The target was the Roadblock/LAMTOR2 domain-containing protein from Chloroherpeton thalassium.

Target sequence: MLKNFSEAIALLDAHPSVTGVLLLDTEGLILGSSLSNQERSELLAPTYLSLMIDIYKHMNALDEIANQVCLVQSKQLVLIQPIYDIILVVYTEKKELDELQSKIKAAVSILKAIAQPEF

Starting nanobody, numbered sequentially along its chain: EVQLVESGGGLVQAGGSLRLSCAASGRTFSTLTMGWFRQAPGKERTFVARIDPGDGSTYYADSVKGRFTISRDNAKNTVYLQMNSLKPEDTAIYYCAARPGENSIGSEIYWGQGTQVTVSS

Predicted complex (target, then binder):
Amino acid sequence: MLKNFSEAIALLDAHPSVTGVLLLDTEGLILGSSLSNQERSELLAPTYLSLMIDIYKHMNALDEIANQVCLVQSKQLVLIQPIYDIILVVYTEKKELDELQSKIKAAVSILKAIAQPEF
Amino acid sequence: EVQLVESGGGLVQAGGSLRLSCAASGRTFSTLTMGWFRQAPGKERTFVARIDPGDGSTYYADSVKGRFTISRDNAKNTVYLQMNSLKPEDTAIYYCAARPGENSIGSEIYWGQGTQVTVSS
Repeated sequence: MLKNFSEAIALLDAHPSVTGVLLLDTEGLILGSSLSNQERSELLAPTYLSLMIDIYKHMNALDEIANQVCLVQSKQLVLIQPIYDIILVVYTEKKELDELQSKIKAAVSILKAIAQPEF
Repeated sequence: EVQLVESGGGLVQAGGSLRLSCAASGRTFSTLTMGWFRQAPGKERTFVARIDPGDGSTYYADSVKGRFTISRDNAKNTVYLQMNSLKPEDTAIYYCAARPGENSIGSEIYWGQGTQVTVSS
């Protein structure tokens, strides 16, 4: 795992509301994870990728920019944000979201430094 | 749709400088990732520089770091490439590129028609 991936994961995982962090590439491979259940993460990764591709394709066709997708579940939120060729997935409780978004912005900066330039 | 028009290419002696410009229209410019790519004769197109829409962070290919500077002027819907200390190896067609937002999914890259840069020794 590259140093920037582990730094971004550690930054977010230190936040008290965050229960997990997952980094994917555009092929659905796990670049890094704070989740203990690897089989579950590997099962979910292709689903997140497929959803993000469809959402962003349709939003771009409408000339709209979506920066982040939020899945609202009964006991948690799943925040999904692509950063060029990296896909950040954050599992979090439904509290302290403004401060968490500031931490996500910092993690995005860490990840952008190593994102591929193939835009 | 995004339309991109490059200008500023030409013939220059090694060690010289050129400034490329790319005017964009068709979408909100401030939300576009802008970049420059180049294609030398008989070679594949390669990345040169990128500038992000939000914080304006810049990224460069190793071969041009310290010599080239990408910048943008959102008021003029224009991205620039300042090329200093030019070498014959920099000879290529330079393409302006744009993509909505800061992601590599769900969108197509828009390309300009290109401008020729020739660096003579």

Nothing was measured in a lab, so every structure and every effect described here was a computed prediction.

With T33S+D55K installed, the first mutant was predicted to be an inferior binder to the starting design, our baseline. In CDR1, T33 had hydrogen-bonded to the target's Y84 and rested against both Y84 and F119, while D55 in CDR2 had formed a salt bridge with the target's K112. Serine removed a methyl group, and lysine put a positive charge where a negative one had faced K112. Either could have hurt, but the mutant could not be placed reliably on the target.

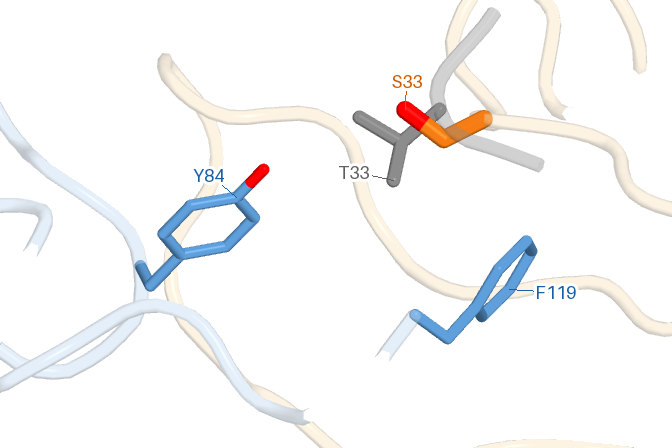
T33S beside the target's Y84 and F119, with the old side chain in gray, the new one in orange and target residues in blue. Dashes in these pictures mark polar contacts in a single prediction; only those that persist from model to model count as bonds in the text.

With R50L+N103I in place, the binder appeared in the prediction to underperform the baseline. R50 in CDR2 had lain against the target's Y84 and F119, and leucine exchanged Y84 for P117. In CDR3, I103 kept the asparagine's contacts with the target's Y56 and P82 and added M52. The binder's T33 also let go of Y84, so a looser hold on that tyrosine may have outweighed the added hydrophobic contact.

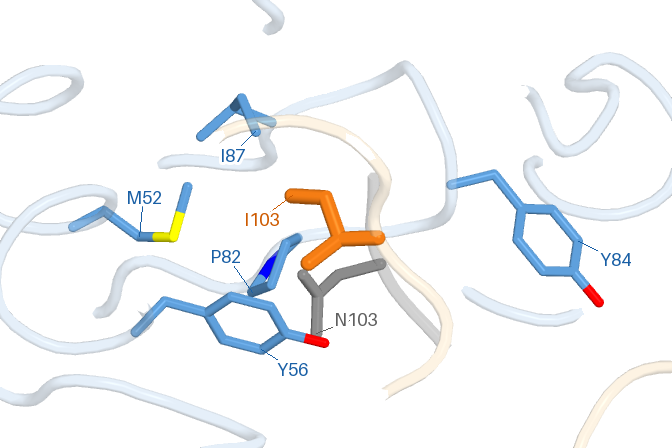
N103I among the target's M52, Y56, P82, Y84 and I87.

With D52I+G101V+G106D, predicted binding weakened sharply, and no dependable complex emerged. D52 in CDR2 had hydrogen-bonded to the target's Y84 and paired with K112, neither of which an isoleucine side chain could do. In CDR3, G101 had only grazed the target, and the backbone of G106 had bonded to its N60. Replacing both glycines may also have strained the loop, though the three effects could not be separated.

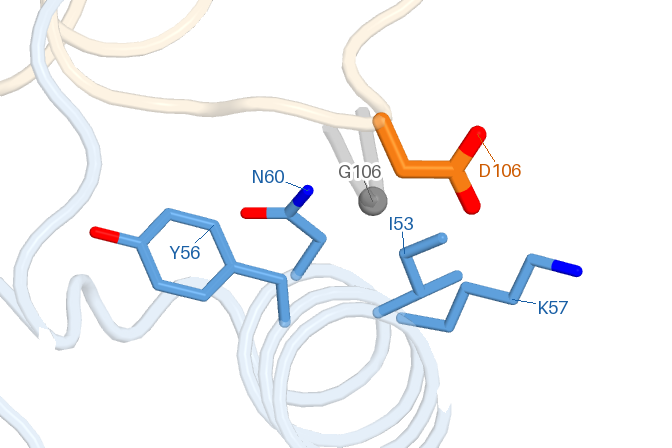
G106D near the target's I53, Y56, K57 and N60.

When the binder took on Y59I+G101S, its modelled engagement with the target was impaired. Y59 in CDR2 had leaned on the target's K112 and A113, whereas isoleucine met Q116 instead. S101 remained at the fringe of the interface, and nearby the binder's S104 lost its packing against the target's Y84. The cost could have come from the missing ring or from a less flexible CDR3.

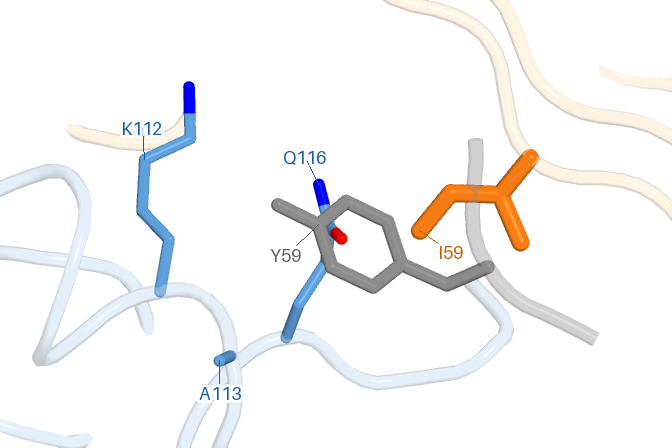
Y59I with the target's K112, A113 and Q116.

As far as predicted binding went, T31N+P100W+S104Y was beneficial, and this mutant became the baseline. N31 in CDR1 touched the target's I65, just as threonine had. In CDR3, P100 had hardly reached the target, but tryptophan spread across its Y56, N60, D63, E64 and I65, with hydrogen bonds to Y56 and the E64 backbone. Y104 kept the serine's backbone bond to the target's Y84 and extended to P117 and F119. The larger side chains plausibly buried more surface, although no single mutation could be credited.

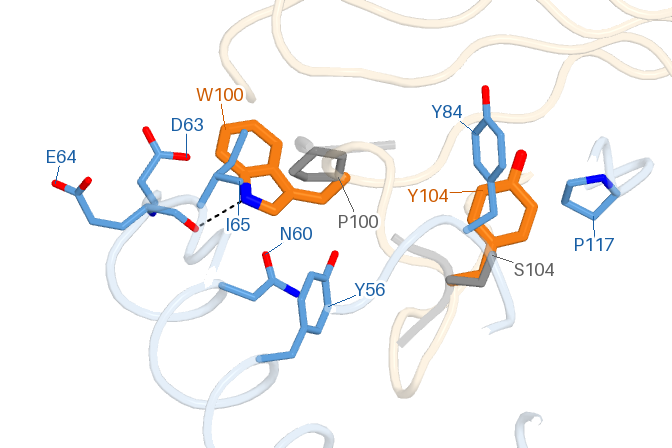
S104Y and P100W with the target's Y56, N60, D63, E64, I65, Y84 and P117.

As a result of Y104V+Y110A, predicted affinity was neither gained nor lost, so the baseline stood. Valine gave up the tyrosine's reach to the target's P117 and F119 but retained the backbone bond to Y84 and the contact with D85. Position 110, also in CDR3, had no lasting contact in either form. Neither ring seemed essential.

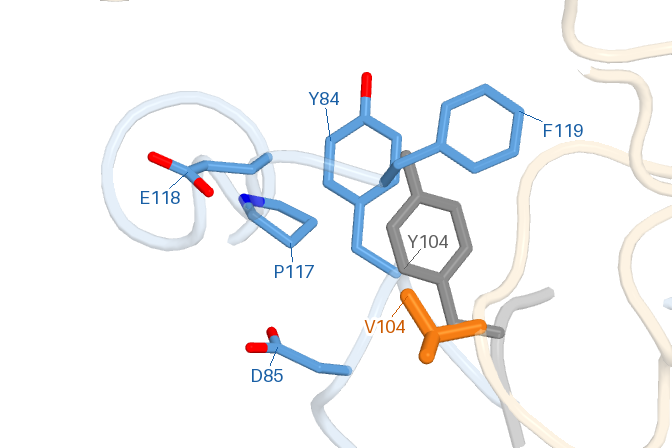
Y104V with the target's Y84, D85, P117, E118 and F119.

With N31R+G35Y installed, the nanobody was expected to be a poorer binder. R31 kept the contact with the target's I65 and added a salt bridge to E64 and a bond to the D63 backbone. Y35, at the end of CDR1, scarcely met the target's F119, much like the glycine before it, yet the binder's T33 and R50 both lost hold of that ring. Bulk at 35 may have disturbed the seat for F119 by more than the new polar contacts could repay.

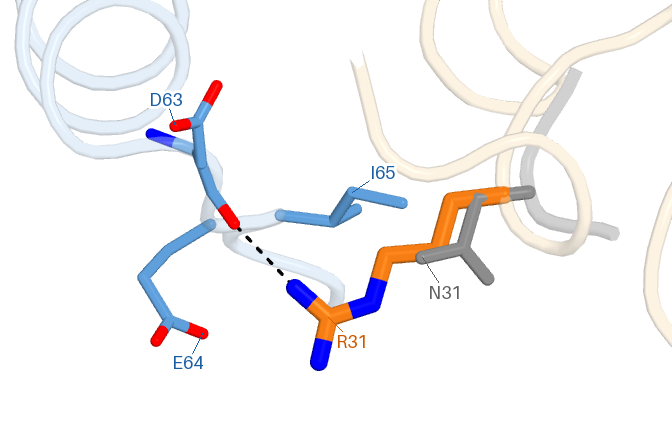
N31R beside the target's D63, E64 and I65.

With N103T in place, the modelled binder appeared to match the baseline, and the mutation was not kept. Threonine preserved the contacts with the target's Y56 and P82 and added a hydrogen bond to the Y84 backbone. Exchanging one small polar residue for another apparently mattered little, even with that bond.

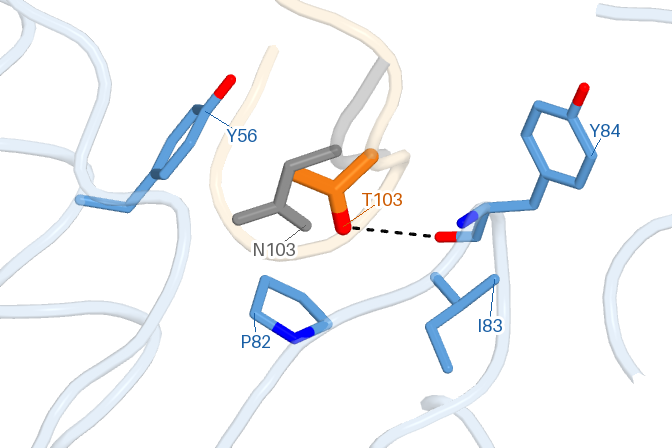
N103T with the target's Y56, P82, I83 and Y84.

With S107A, computed binding held steady, and we stayed with serine. This CDR3 residue had touched the target's Y56, while alanine made no persistent contact. The serine's contribution was probably minor.

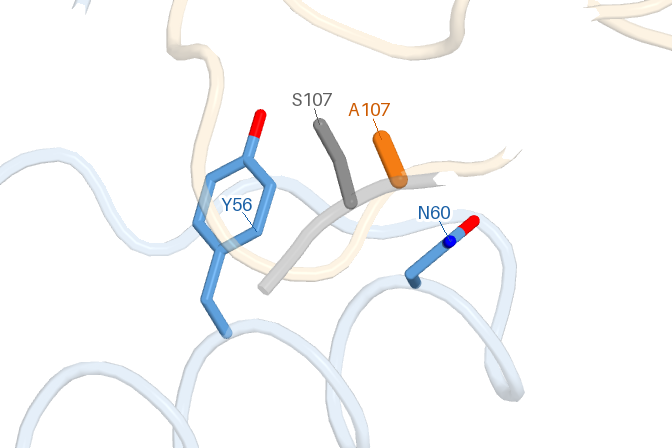
S107A near the target's Y56 and N60.

Once the binder took on G35E+E102S+G106T, its predicted engagement suffered. In CDR3, S102 traded the glutamate's salt bridge with the target's K112 for a backbone bond and packing at Y84, and T106 settled against the target's I53. E35 made only glancing contact with the target's P117, while the binder's T33 and framework F47 lost F119. A larger residue at 35 had again coincided with a disrupted F119 site, making it a suspect without proving the case.

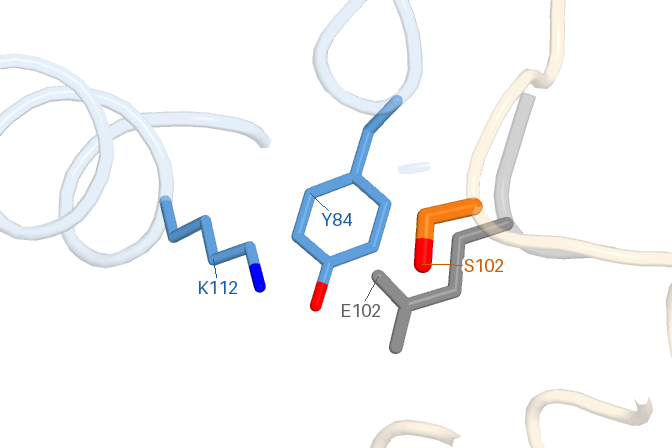
E102S with the target's Y84 and K112.

For binding the target, R27S+G35F was predicted to be severely detrimental. R27 in CDR1 had hydrogen-bonded to the target's N60 and formed a salt bridge with D63, and the short serine did neither. F35 did reach the target's F119, but the binder's T33 and F47 lost it, which suggested that the new ring displaced existing packing. Both mutations may have contributed to the large drop.

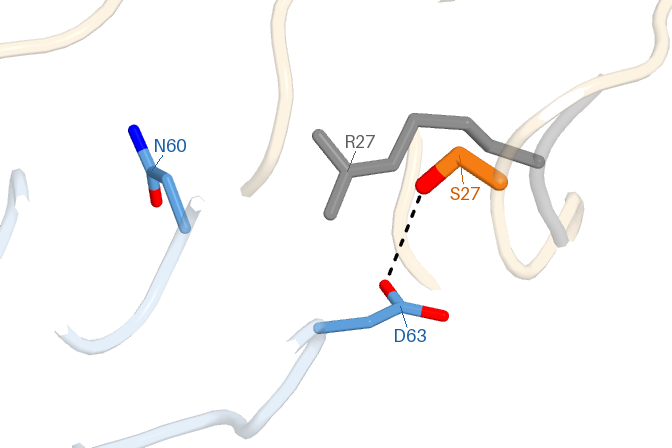
R27S beside the target's N60 and D63.

As a result of W100Q, modelled affinity was essentially unchanged, and tryptophan stayed. Glutamine kept the backbone bond to the target's Y56 and still lay along Y56, N60 and I65. It gave up E64 but hydrogen-bonded to D63, which now bonded to the binder's T28 in place of its salt bridge with R27. This partly polar patch seemed to accept a long polar side chain as readily as an aromatic one.

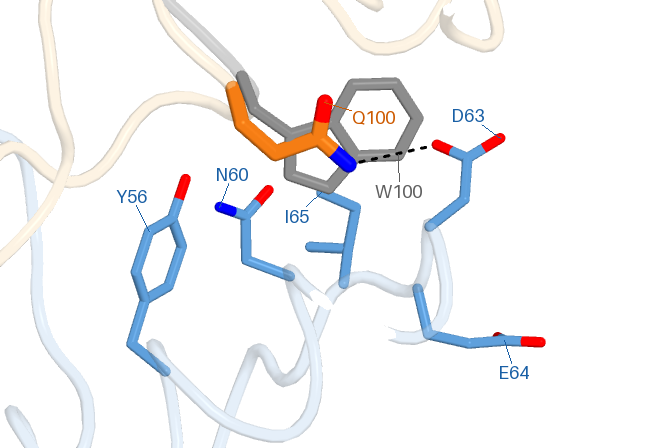
W100Q with the target's Y56, N60, D63, E64 and I65.

With Y104A installed, the mutant came out as an equivalent binder in the prediction, leaving the baseline as it was. Alanine lost side-chain contact with the target's Y84, P117 and F119, while the binder's Y59 and E102 picked up Y84. The backbone bond to Y84 survived, as it had with serine, tyrosine and valine, so position 104 probably worked mainly through its main chain.

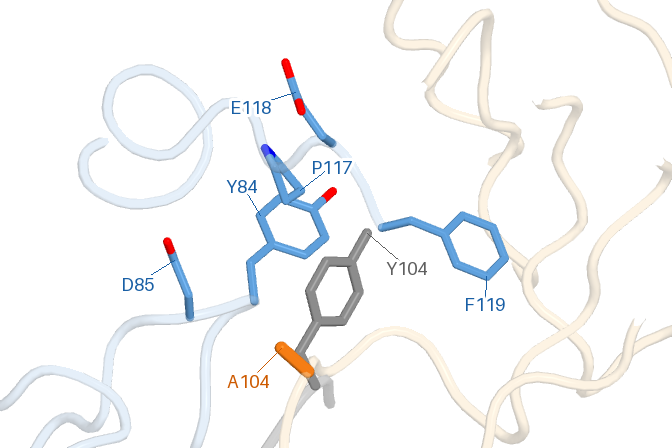
Y104A with the target's Y84, D85, P117, E118 and F119.

With Y59L in place, the binder was computed to be on a par with the baseline, which kept its tyrosine. That ring had by now come to lie along the target's Q116, P117 and E118, and leucine retained only E118. The wider contact therefore seemed dispensable, at least in this background.

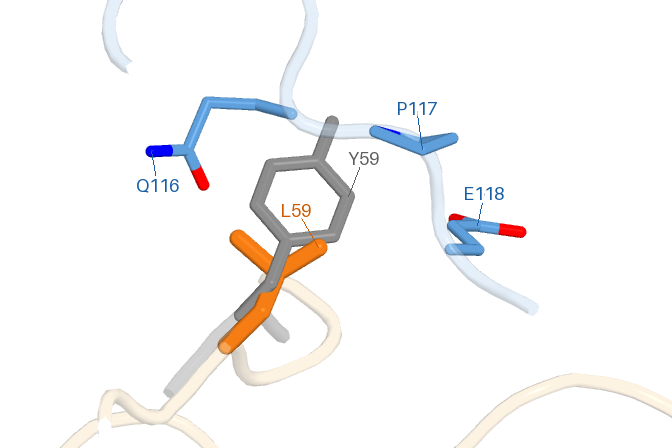
Y59L beside the target's Q116, P117 and E118.

With R27G+I105F, predicted binding weakened. Glycine abandoned the arginine's bonds to the target's N60 and D63. In CDR3, F105 kept the isoleucine's contacts with the target's T26, I53 and I87, exchanging D85 for L49 and P82. Those looked like suitable neighbours for a phenylalanine, so the missing arginine was the likelier cause, although an oversized ring could not be excluded.

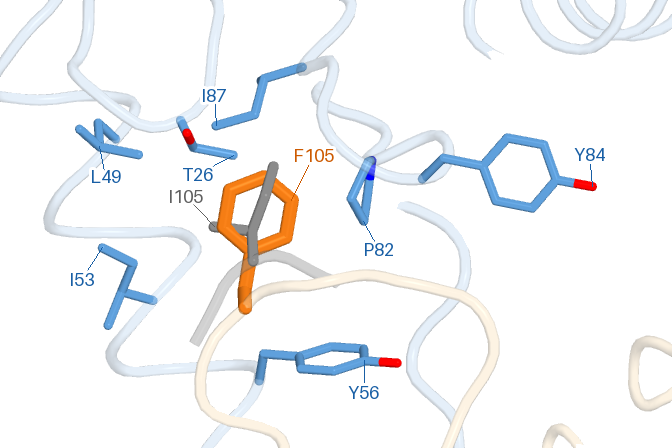
I105F among the target's T26, L49, I53, Y56, P82, Y84 and I87.

When the binder took on N31K+N103T, its expected engagement was preserved, and neither mutation was carried forward. K31 rested on the target's I65 as asparagine had, with no salt bridge to the acidic residues nearby. T103 again bonded to the target's Y84 backbone, and again no benefit followed.

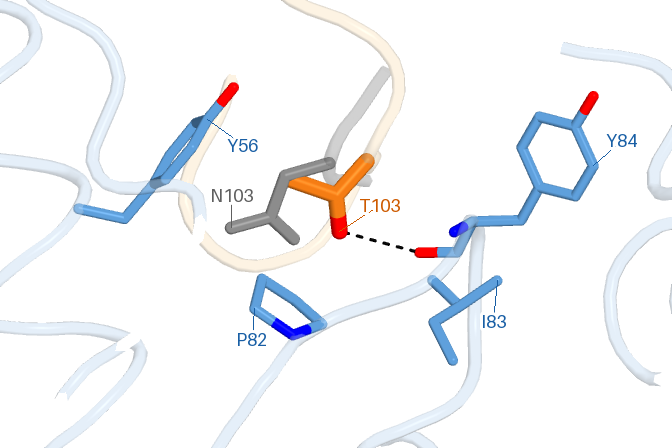
N103T alongside the target's Y56, P82, I83 and Y84.

As far as modelled binding went, G106L was beneficial, and it joined the baseline. Glycine had merely brushed the target's I53 and K57, whereas leucine lay against Y56 and K57, and the neighbouring binder residue I105 also gained Y56. The binder's R27 lost its salt bridge to the target's D63, while T28 gained hydrogen bonds there. This mutation came alone, so it earned the credit, probably by covering the tyrosine ring and the hydrocarbon stem of the lysine on the target's helix.

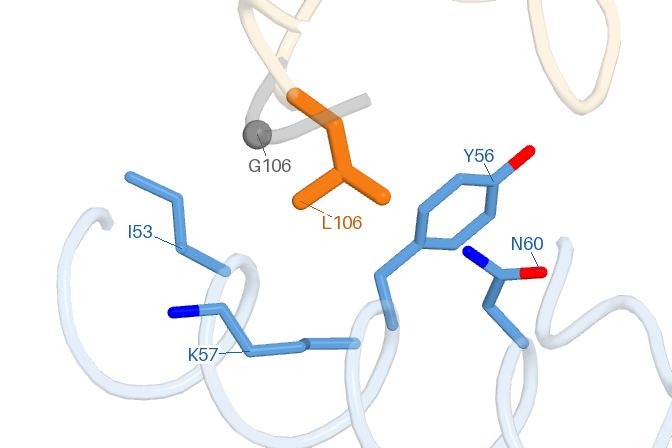
G106L with the target's I53, Y56, K57 and N60.

As a result of E102N+N103F, predicted affinity was gained, and the pair entered the baseline. F103 gave up a hydrogen bond to the target's Y56 but nestled among M52, I53, Y56, P82 and I87, a largely hydrophobic patch between helix and strands that should suit an aromatic ring. N102 exchanged the salt bridge with the target's K112 for a backbone bond and packing at Y84, and the binder's D52 and D55 took over K112. Either mutation, or both, could have supplied the gain.

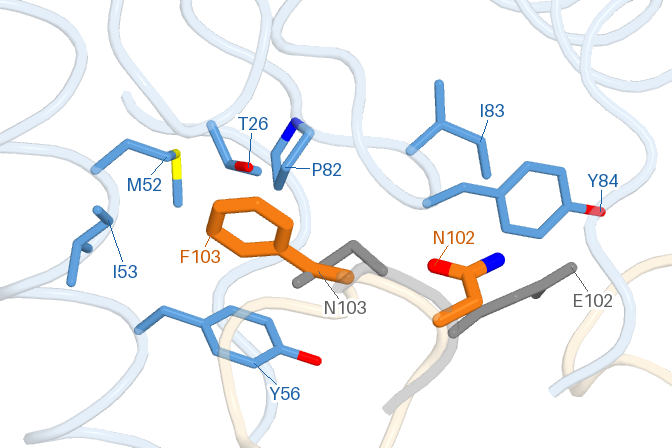
N103F and E102N with the target's T26, M52, I53, Y56, P82, I83 and Y84.

With G54D+E108K installed, the mutant was predicted to be an inferior binder and was set aside. Neither position had made steady contact before, and K108 in CDR3 still made none. D54 in CDR2 formed a salt bridge with the target's K112, but the binder's S57 lost its bond to that lysine, and W100 lost its bonds to the target's Y56 and E64. Another acid may have been redundant beside D52 and D55, though the contacts did not settle the cause.

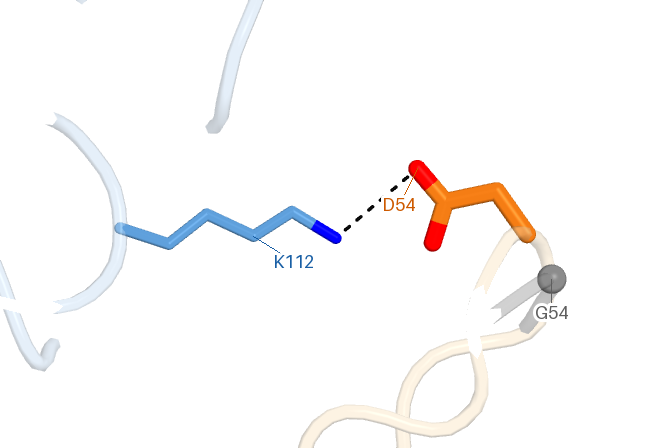
G54D beside the target's K112.

The best design overall thus carried T31N+P100W+E102N+N103F+Y104's parent mutation S104Y+G106L. It was predicted to bind far better than the starting nanobody, with a confidently modelled interface.

Final sequence: EVQLVESGGGLVQAGGSLRLSCAASGRTFSNLTMGWFRQAPGKERTFVARIDPGDGSTYYADSVKGRFTISRDNAKNTVYLQMNSLKPEDTAIYYCAARWGNFYILSEIYWGQGTQVTVSS

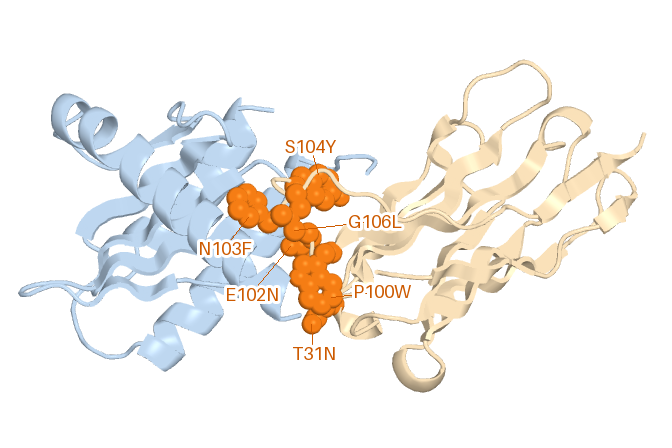
The final complex, with the target in pale blue, the binder in pale orange and the side chains that differ from the start as orange spheres.

So what did this target want from a binder? The predictions favored hydrophobic CDR3 side chains over the target's helical face around I53 and Y56. Leucine at binder position 106 was the one gain shown in isolation, and it sat alongside I105 and F103, the latter having arrived with N102. They also favored backbone bonds from binder positions 102 and 104 to the target's Y84, with side-chain size at 104 mattering little. Position 100 accepted tryptophan or glutamine, and 31, 59, 107 and 110 also tolerated change.

Around that core, the favored designs kept arginine at 27 for the target's N60 and D63, R50 and D52 for its Y84, and the acids D52 and D55 for its K112. They also held the target's F119 among the binder's T33, F37, F47, R50, A97, R99 and I109, with glycine left at 35. The predictions argued against enlarging position 35, shortening R27 or removing those CDR2 charges, though each was tested only alongside other mutations. An extra salt bridge or hydrogen bond was no guarantee of better predicted binding, especially when established contacts were lost with it.